The target was the regulatory protein RecX from Ignavibacteriota, possibly a single domain of it: MQRITAIEPQKRKGRYNVFLDEEFAFGADKETIFHFGLRKNDELSDEKINEIRDYDEFNLGKKTAFSFLGYKPRTEKELIKKLKEKKISVKNIEKTLKVLKDLKYLDDGQYAKMYLEEKLSRKPAGKRLISMKLAEKGIKKEVIENVMASQYSEEKEKKKAKELLIKYLKKVRAKSDLDKKQKCYRFLLSRGFDYEIVKSVCSIESTD

The starting binder was a 112-residue nanobody (VHH): EVQLVESGGGLVQAGGSLRLSCVASGITAPLVDVAWYRQPPGNERDWVATIENDFIAPADSVKGRFTVSRDNAKNTLYLQMNSLEPEDTATYYCWDRTRYIWGQGTLVTVSS

Computed backbone of the complex, before any changes:
């Protein structure tokens, strides 16, 4: 049993230093202090101290997550990385993720949809490249494929490939018609278009 | 659990050659839809070459110098890199386009 000898505000508003037996023991936010009714001279078991720390850590996890997501859209992988940097336990990370998913503030499907829309408006690319970049962000294959099926039809992909090819043709240098066709193939492949899209679009490019 | 493992990277002088391998660890179906990428220091990953079943295409920057092949008996993809230049210095990755898996990468350093 250790006794609370002081509860002192930190310089940062809303956080307090809790002292046990005249030594610093842990920090806690105002919500944690209120929830447990912590006061000077309260006696705390080791079990109770751990319970208070765990609750405060969960509150820190939630505050960190809301702040992180309020700045811009984030993936689940990015949030987990941020919470790990704040040294939040695996248990409290899982609890935090559940809260945010229940509130619809964390949604990798919605992230993927917004990412696709931005890419197609600013720097169009094929389904393969965009899918690869979404996978790098930690979005599961199933989620990526659902977004692509609903938002990036084969017809739309062909249109984007044609638009890019037209621009490329204005500046491509080639030794022959065969060389030109091969360069067009490799260009569209580098932009992440599927082989069948590339084959279809490059067959048409030879006619003005 | 399937993991892609690249190997064969190292330090080589300009004009030299290296052969990189990409193999799925564990028991897996053949690697039929894979791309090679490279990440130069401080830059994004750049496409190097694609293999899709029997279709193979290198990027323009490595055409004629890099060759992609597959050994079905070993379930292994190779990237043969010839006439290496300092700008080829990068970490090289294989990307499984069916399973959405990156390998861990193998570092290639080309000194002048």

The site lay on RecX helices and combined hydrophobic side chains (Met132, Ala135, Ile144, Leu189, Tyr195) with charged ones (Arg128, Lys133, Glu136, Lys141, Arg186). The nanobody met it with both its CDR loops and its framework. Below, target residues are labelled RecX and all others belong to the binder, numbered sequentially along each chain, not by an antibody scheme. Nothing here was measured: the structures were computed, and every effect on binding reflects a prediction model's assessment of the interface.

The first mutant combined Ala59Leu in CDR2 with Tyr100Trp in CDR3. Ala59 had only grazed RecX Arg186, while Tyr100 had rested against RecX Ser131, Lys141 and Ile144. Predicted binding was weaker than for the starting sequence, which remained the parent, and the model could not place the mutant reliably. The larger indole may have fitted the tyrosine's space poorly, but the leucine could also have been responsible.

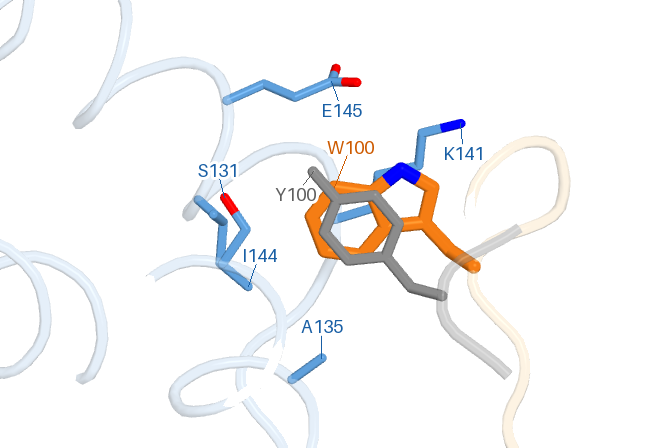
Tyr100Trp is shown with the old side chain in gray, the new one in orange and RecX residues, including Ser131, Lys141 and Ile144, in blue. The close-ups each come from a single predicted structure, whose polar contacts are dashed; the text goes by what most predictions agree on, which may be fewer bonds.

Arg97Met and Thr98Tyr came next, both in CDR3. Arg97 had lain against the similarly charged RecX Arg128, and Thr98 had made a backbone hydrogen bond to RecX Lys141. Predicted binding was essentially unchanged, so the parent sequence was kept. Met97 still contacted RecX Arg128, and Tyr98 preserved the hydrogen bond, as one might expect of a backbone interaction. Any relief of charge repulsion was apparently small or offset by the tyrosine.

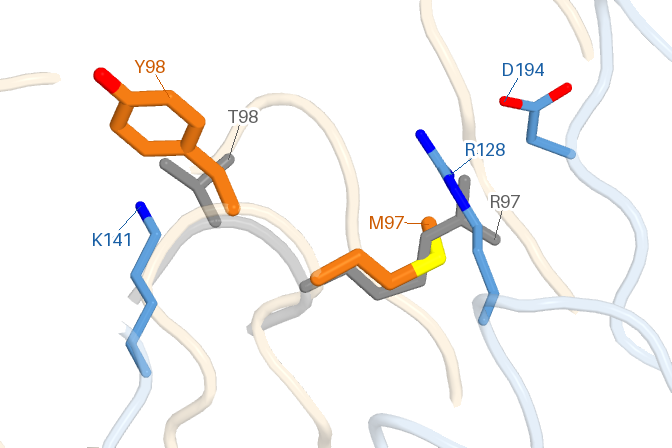
Arg97Met and Thr98Tyr are shown with RecX Arg128, Lys141 and Asp194.

Ala59Gly with Tyr100Pro replaced the alanine at the edge of RecX Arg186 and the ring lying on RecX Ser131, Lys141 and Ile144. This mutant underperformed in silico, and no dependable binding geometry emerged. Proline removes the aromatic surface and constrains the backbone, while glycine loosens it, so either could have disturbed its loop.

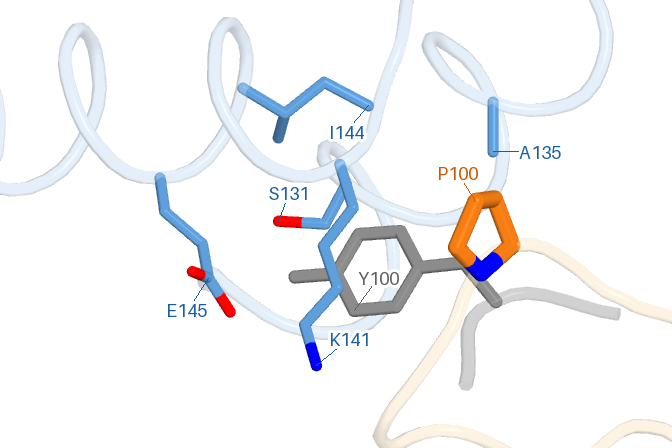
Tyr100Pro is overlaid on the parent's pose near RecX Ser131, Lys141 and Ile144.

Thr98Glu and Tyr100Ile changed residues that both met RecX Lys141, the threonine through a backbone hydrogen bond and the tyrosine through packing. By the model, the mutant was less likely to bind. Its position on RecX was uncertain, so there was no evidence that the glutamate paired with the lysine. A short, branched isoleucine may have covered the surface less well than a ring.

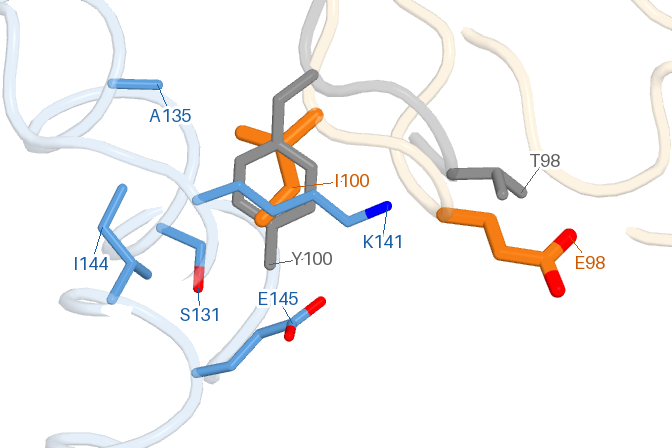
Tyr100Ile and Thr98Glu appear beside RecX Ser131, Lys141, Ile144 and Glu145.

Pro58Gln was paired with Trp95Val. Pro58 had brushed RecX Arg186, and Trp95 had covered RecX Met132 and Ala135. Predicted binding was reduced, and the model found no convincing arrangement for the complex. Valine probably could not span that hydrophobic patch, although losing the proline may also have altered CDR2.

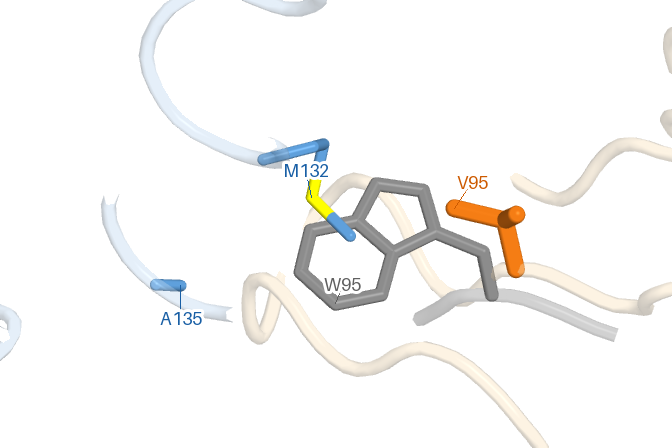
Trp95Val is shown against RecX Met132 and Ala135.

Another mutant carried Phe55Ala and Arg97Ser. Phe55 in CDR2 had leaned on RecX Leu189 and Tyr195, and Arg97 on RecX Arg128. It outperformed the starting design in silico and became the parent sequence. Ala55 made no consistent contact, and Ser97 only skimmed RecX Arg128. Elsewhere, Glu52 was no longer close to the like-charged RecX Asp194, and Lys63 stopped packing against RecX Arg186. Less electrostatic strain may have outweighed the lost packing, but neither substitution was tested alone, and removing Arg97 had brought no gain in the earlier pair.

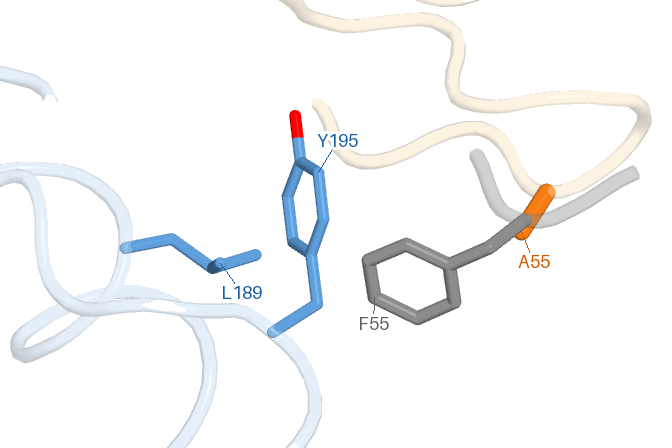
Phe55Ala is shown with RecX Leu189 and Tyr195.

Tyr100Asp, on its own, exchanged the ring on RecX Ser131, Lys141 and Ile144 for a small acid. Predicted binding was much weaker, with no reliable docking geometry. The nearby lysine might seem to invite a negative charge, but the result suggested that this position depended more on broad packing.

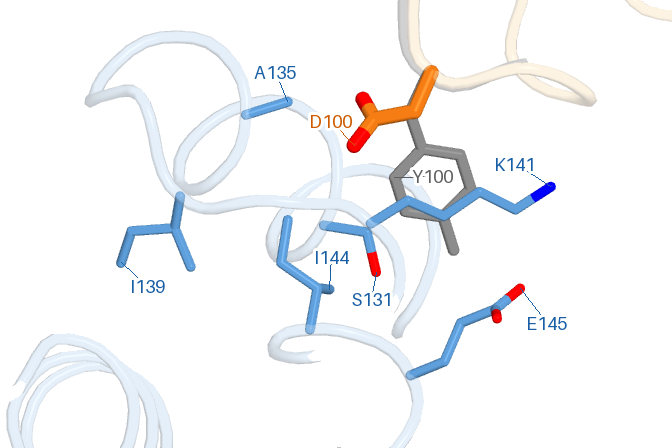
Tyr100Asp is laid onto the parent's pose among RecX Ser131, Lys141, Ile144 and Glu145.

Asp33Trp and Ser97Leu altered residues facing RecX Arg128, with which Asp33 in CDR1 had formed a salt bridge and Ser97 had made slight contact. The mutant underperformed badly in silico and could not be placed with confidence. Losing the charge pair while crowding the arginine with bulky groups was a plausible cause.

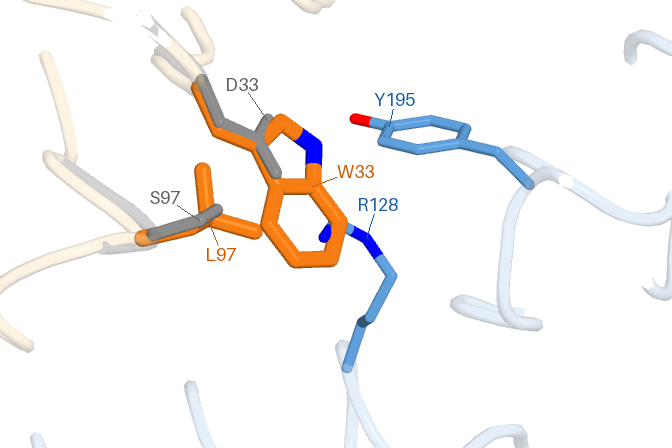
Asp33Trp and Ser97Leu are superimposed on the parent's pose by RecX Arg128 and Tyr195.

Arg99Phe changed a CDR3 residue that had only a glancing contact with RecX Lys141. The model judged this mutant far less likely to bind and gave it no well-defined placement. So slight a contact did not explain the loss. Arg99 may have supported the loop's conformation.

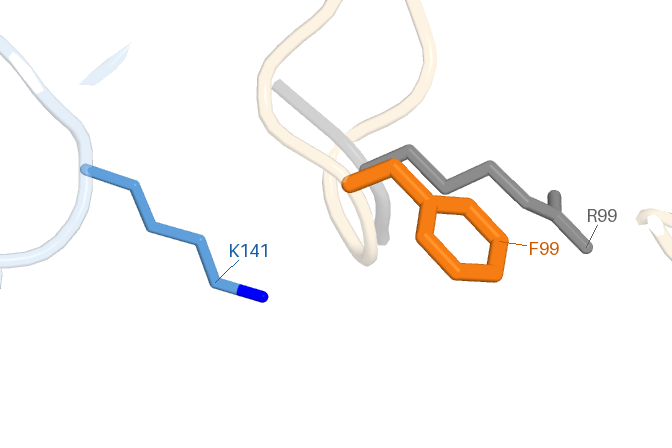
Arg99Phe is shown next to RecX Lys141.

Asp54Ser came together with Tyr100Phe. Asp54 in CDR2 had no regular partner on the target, whereas Tyr100 had sat on RecX Ser131, Lys141 and Ile144. Predicted binding was reduced. Ser54 likewise made no lasting contact and Phe100 touched the same residues as the tyrosine, so the contacts did not reveal whether the missing hydroxyl or the CDR2 change was at fault.

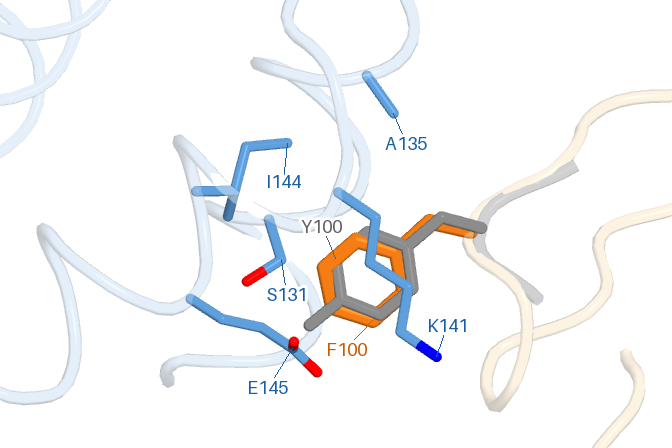
Tyr100Phe appears with RecX Ser131, Lys141 and Ile144.

Glu52Asp and Arg99Ile shortened a CDR2 side chain lying against RecX Tyr195 and replaced the arginine that grazed RecX Lys141. Predicted binding fell sharply, and the model did not settle on a complex. Given the result for Arg99Phe, losing the arginine may have been enough, though the shorter acid could have contributed.

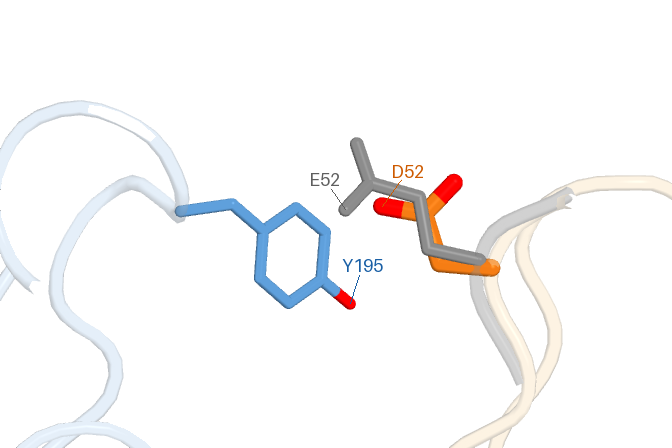
Glu52Asp is overlaid on the parent's pose beside RecX Tyr195.

Ala57Met in CDR2 and Ser97His in CDR3 enlarged residues that had scarcely reached RecX Leu189 and Arg128, respectively. Predicted binding was improved, and both were carried into the parent sequence. Met57 packed against RecX Tyr185 and Leu189, while His97 lay against RecX Arg128 and hydrogen-bonded to it. Lys63 also regained its packing with RecX Arg186. A flexible methionine suits a hydrophobic surface, and neutral histidine can accept a hydrogen bond from arginine, so either or both may have produced the gain.

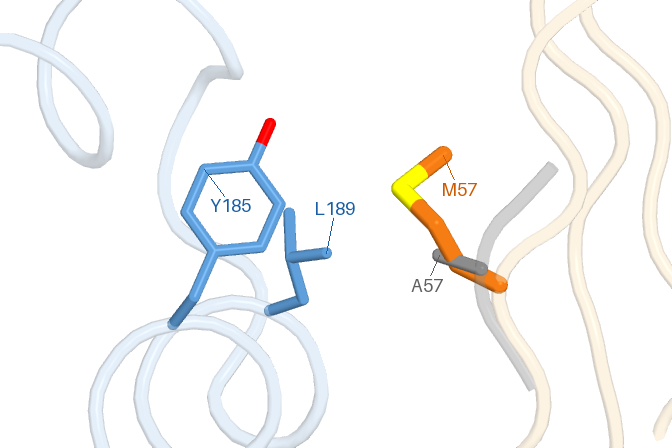
Ala57Met is shown with RecX Tyr185 and Leu189.

Asp33Ile with Arg99Gln replaced the salt-bridge partner of RecX Arg128 and the arginine at the fringe of RecX Lys141. This mutant was much less likely to bind, by the model. Ile33 hardly reached RecX Arg128, and His97 lost its hydrogen bond to that residue, while Gln99 kept a faint contact with RecX Lys141. Glu52 formed a new salt bridge with RecX Arg128, which evidently did not compensate. The disrupted polar network was a likely cause, but Arg99 had also mattered on its own.

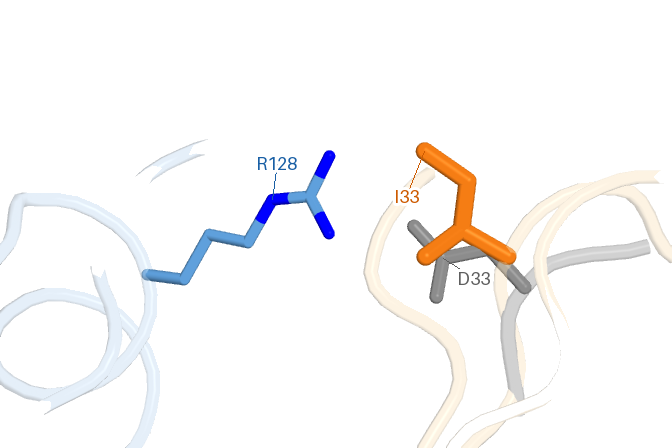
Asp33Ile is shown facing RecX Arg128.

Tyr100Phe was then made alone, removing just the hydroxyl from the ring on RecX Ser131, Lys141 and Ile144. It underperformed the parent sequence in silico. Phe100 kept those neighbours and added RecX Glu145, so lost packing did not account for the result. The hydroxyl may have suited these partly polar surroundings, although no specific hydrogen bond was identified.

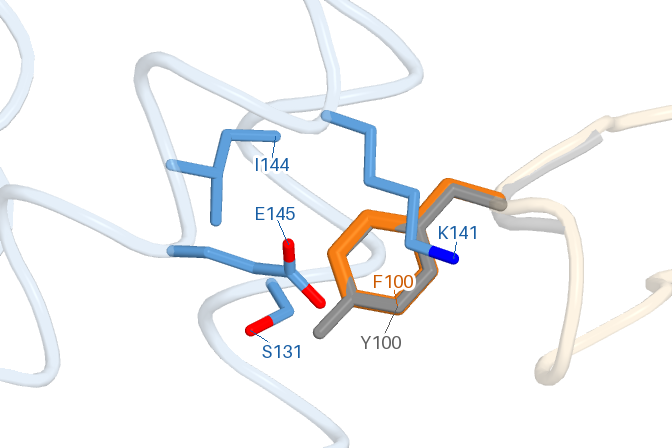
Tyr100Phe is drawn with RecX Ser131, Lys141, Ile144 and Glu145.

Glu52Tyr changed the CDR2 acid that had rested on RecX Tyr195. Predicted binding was stronger, and the mutant became the parent sequence. Tyr52 contacted the same residue, so the gain probably came from the character of the contact, since an aromatic ring offers a tyrosine more packing surface and is less costly to shield from water than a carboxylate.

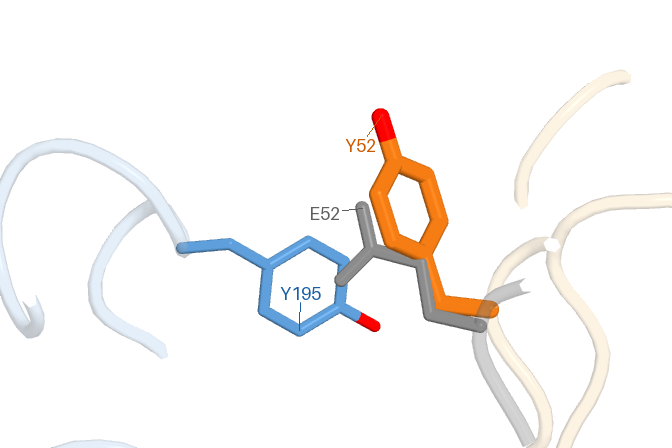
Glu52Tyr is shown beside RecX Tyr195.

His97Lys replaced the histidine that had packed against and hydrogen-bonded to RecX Arg128. Predicted binding was greatly reduced, leaving no trustworthy model of the complex. Charged lysine cannot accept that hydrogen bond and would be expected to repel the arginine. The starting design had accommodated Arg97, however, so charge was probably only part of the explanation, and side-chain shape may have counted too.

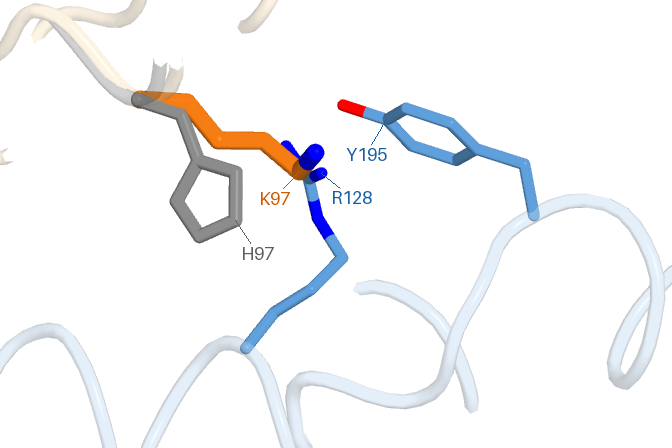
His97Lys is laid onto the parent's pose near RecX Arg128 and Tyr195.

Tyr100Arg put a long, basic side chain where the ring had met RecX Ser131, Lys141 and Ile144. In silico, it underperformed by a wide margin, and its placement was uncertain. It probably gave up the ring's fit while bringing a positive charge close to RecX Lys141.

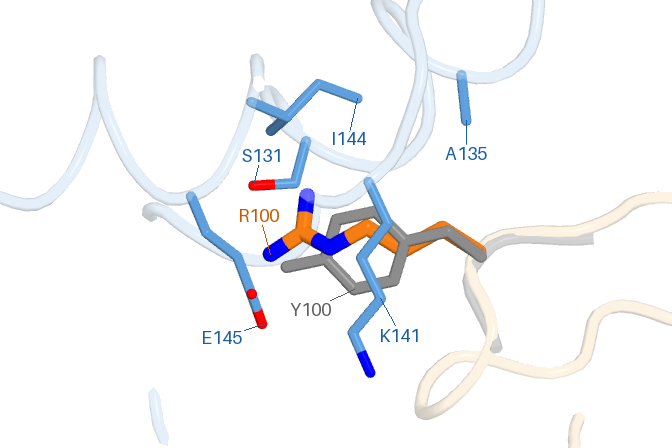
Tyr100Arg is superimposed on the parent's pose by RecX Ser131, Lys141 and Ile144.

Trp95Phe was combined with Tyr100Arg, changing the indole over RecX Met132 and Ala135 as well as the tyrosine on RecX Ser131, Lys141 and Ile144. Predicted binding was far weaker than for the parent sequence, and the model could not orient the nanobody reliably. Tyr100Arg had caused a large loss by itself, so this said little about phenylalanine at position 95.

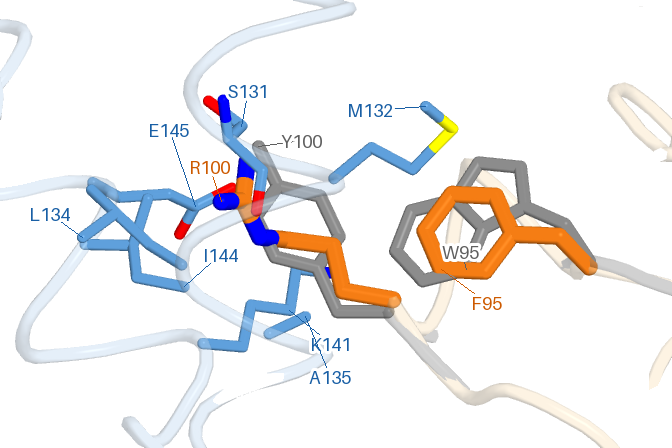
Tyr100Arg and Trp95Phe are overlaid on the parent's pose with RecX Ser131, Met132, Ala135, Lys141 and Ile144.

The best design overall carried Glu52Tyr, Phe55Ala, Ala57Met and Arg97His (reached by way of serine): EVQLVESGGGLVQAGGSLRLSCVASGITAPLVDVAWYRQPPGNERDWVATIYNDAIMPADSVKGRFTVSRDNAKNTLYLQMNSLEPEDTATYYCWDHTRYIWGQGTLVTVSS

Its predicted binding was much stronger than that of the starting nanobody, although the modelled interface was only moderately confident. In this complex, Met57 lay against RecX Leu189 and Tyr195, and Asp33 hydrogen-bonded to RecX Tyr195 in addition to making its salt bridge.

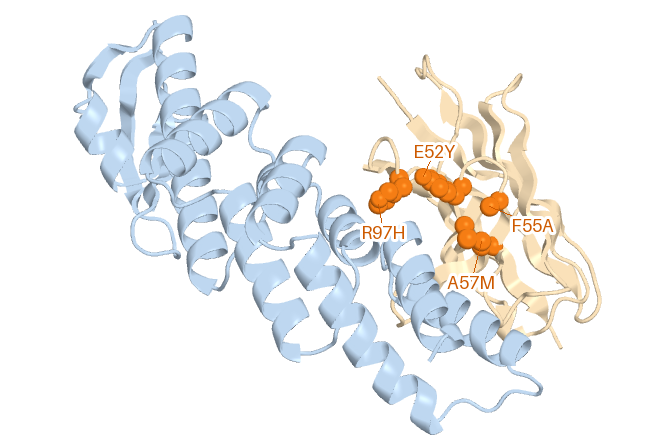
The whole final complex is shown with RecX in pale blue, the nanobody in pale orange and the side chains that differ from the start as orange spheres.

For a binder to this site, the predictions favored meeting RecX Arg128 with an acid at position 33 and a neutral hydrogen-bond acceptor such as histidine at 97. Over RecX Leu189 and Tyr195, they favored an aromatic residue at 52, along with a flexible hydrophobic side chain at 57 and a small one at 55, though the latter two were only tested alongside other changes. Tyrosine was preferred at 100, against RecX Ser131, Lys141 and Ile144, even over phenylalanine. Tryptophan at 95 appeared worth keeping over RecX Met132 and Ala135, as did Arg99 despite its slight contact, while position 98 contributed a backbone hydrogen bond.

The framework contacts were never varied, but they carried much of the modelled interface. Tyr37 and Trp102 covered RecX Met132, Trp47 covered RecX Leu189 and Ser190, and Glu44, Arg45 and Asp60 paired with RecX Lys133, Glu136 and Arg186, respectively. The predictions argued most clearly against a charged residue at 100, lysine at 97 and phenylalanine at 99, and also disfavored the mutants that traded Asp33 for a hydrophobic side chain.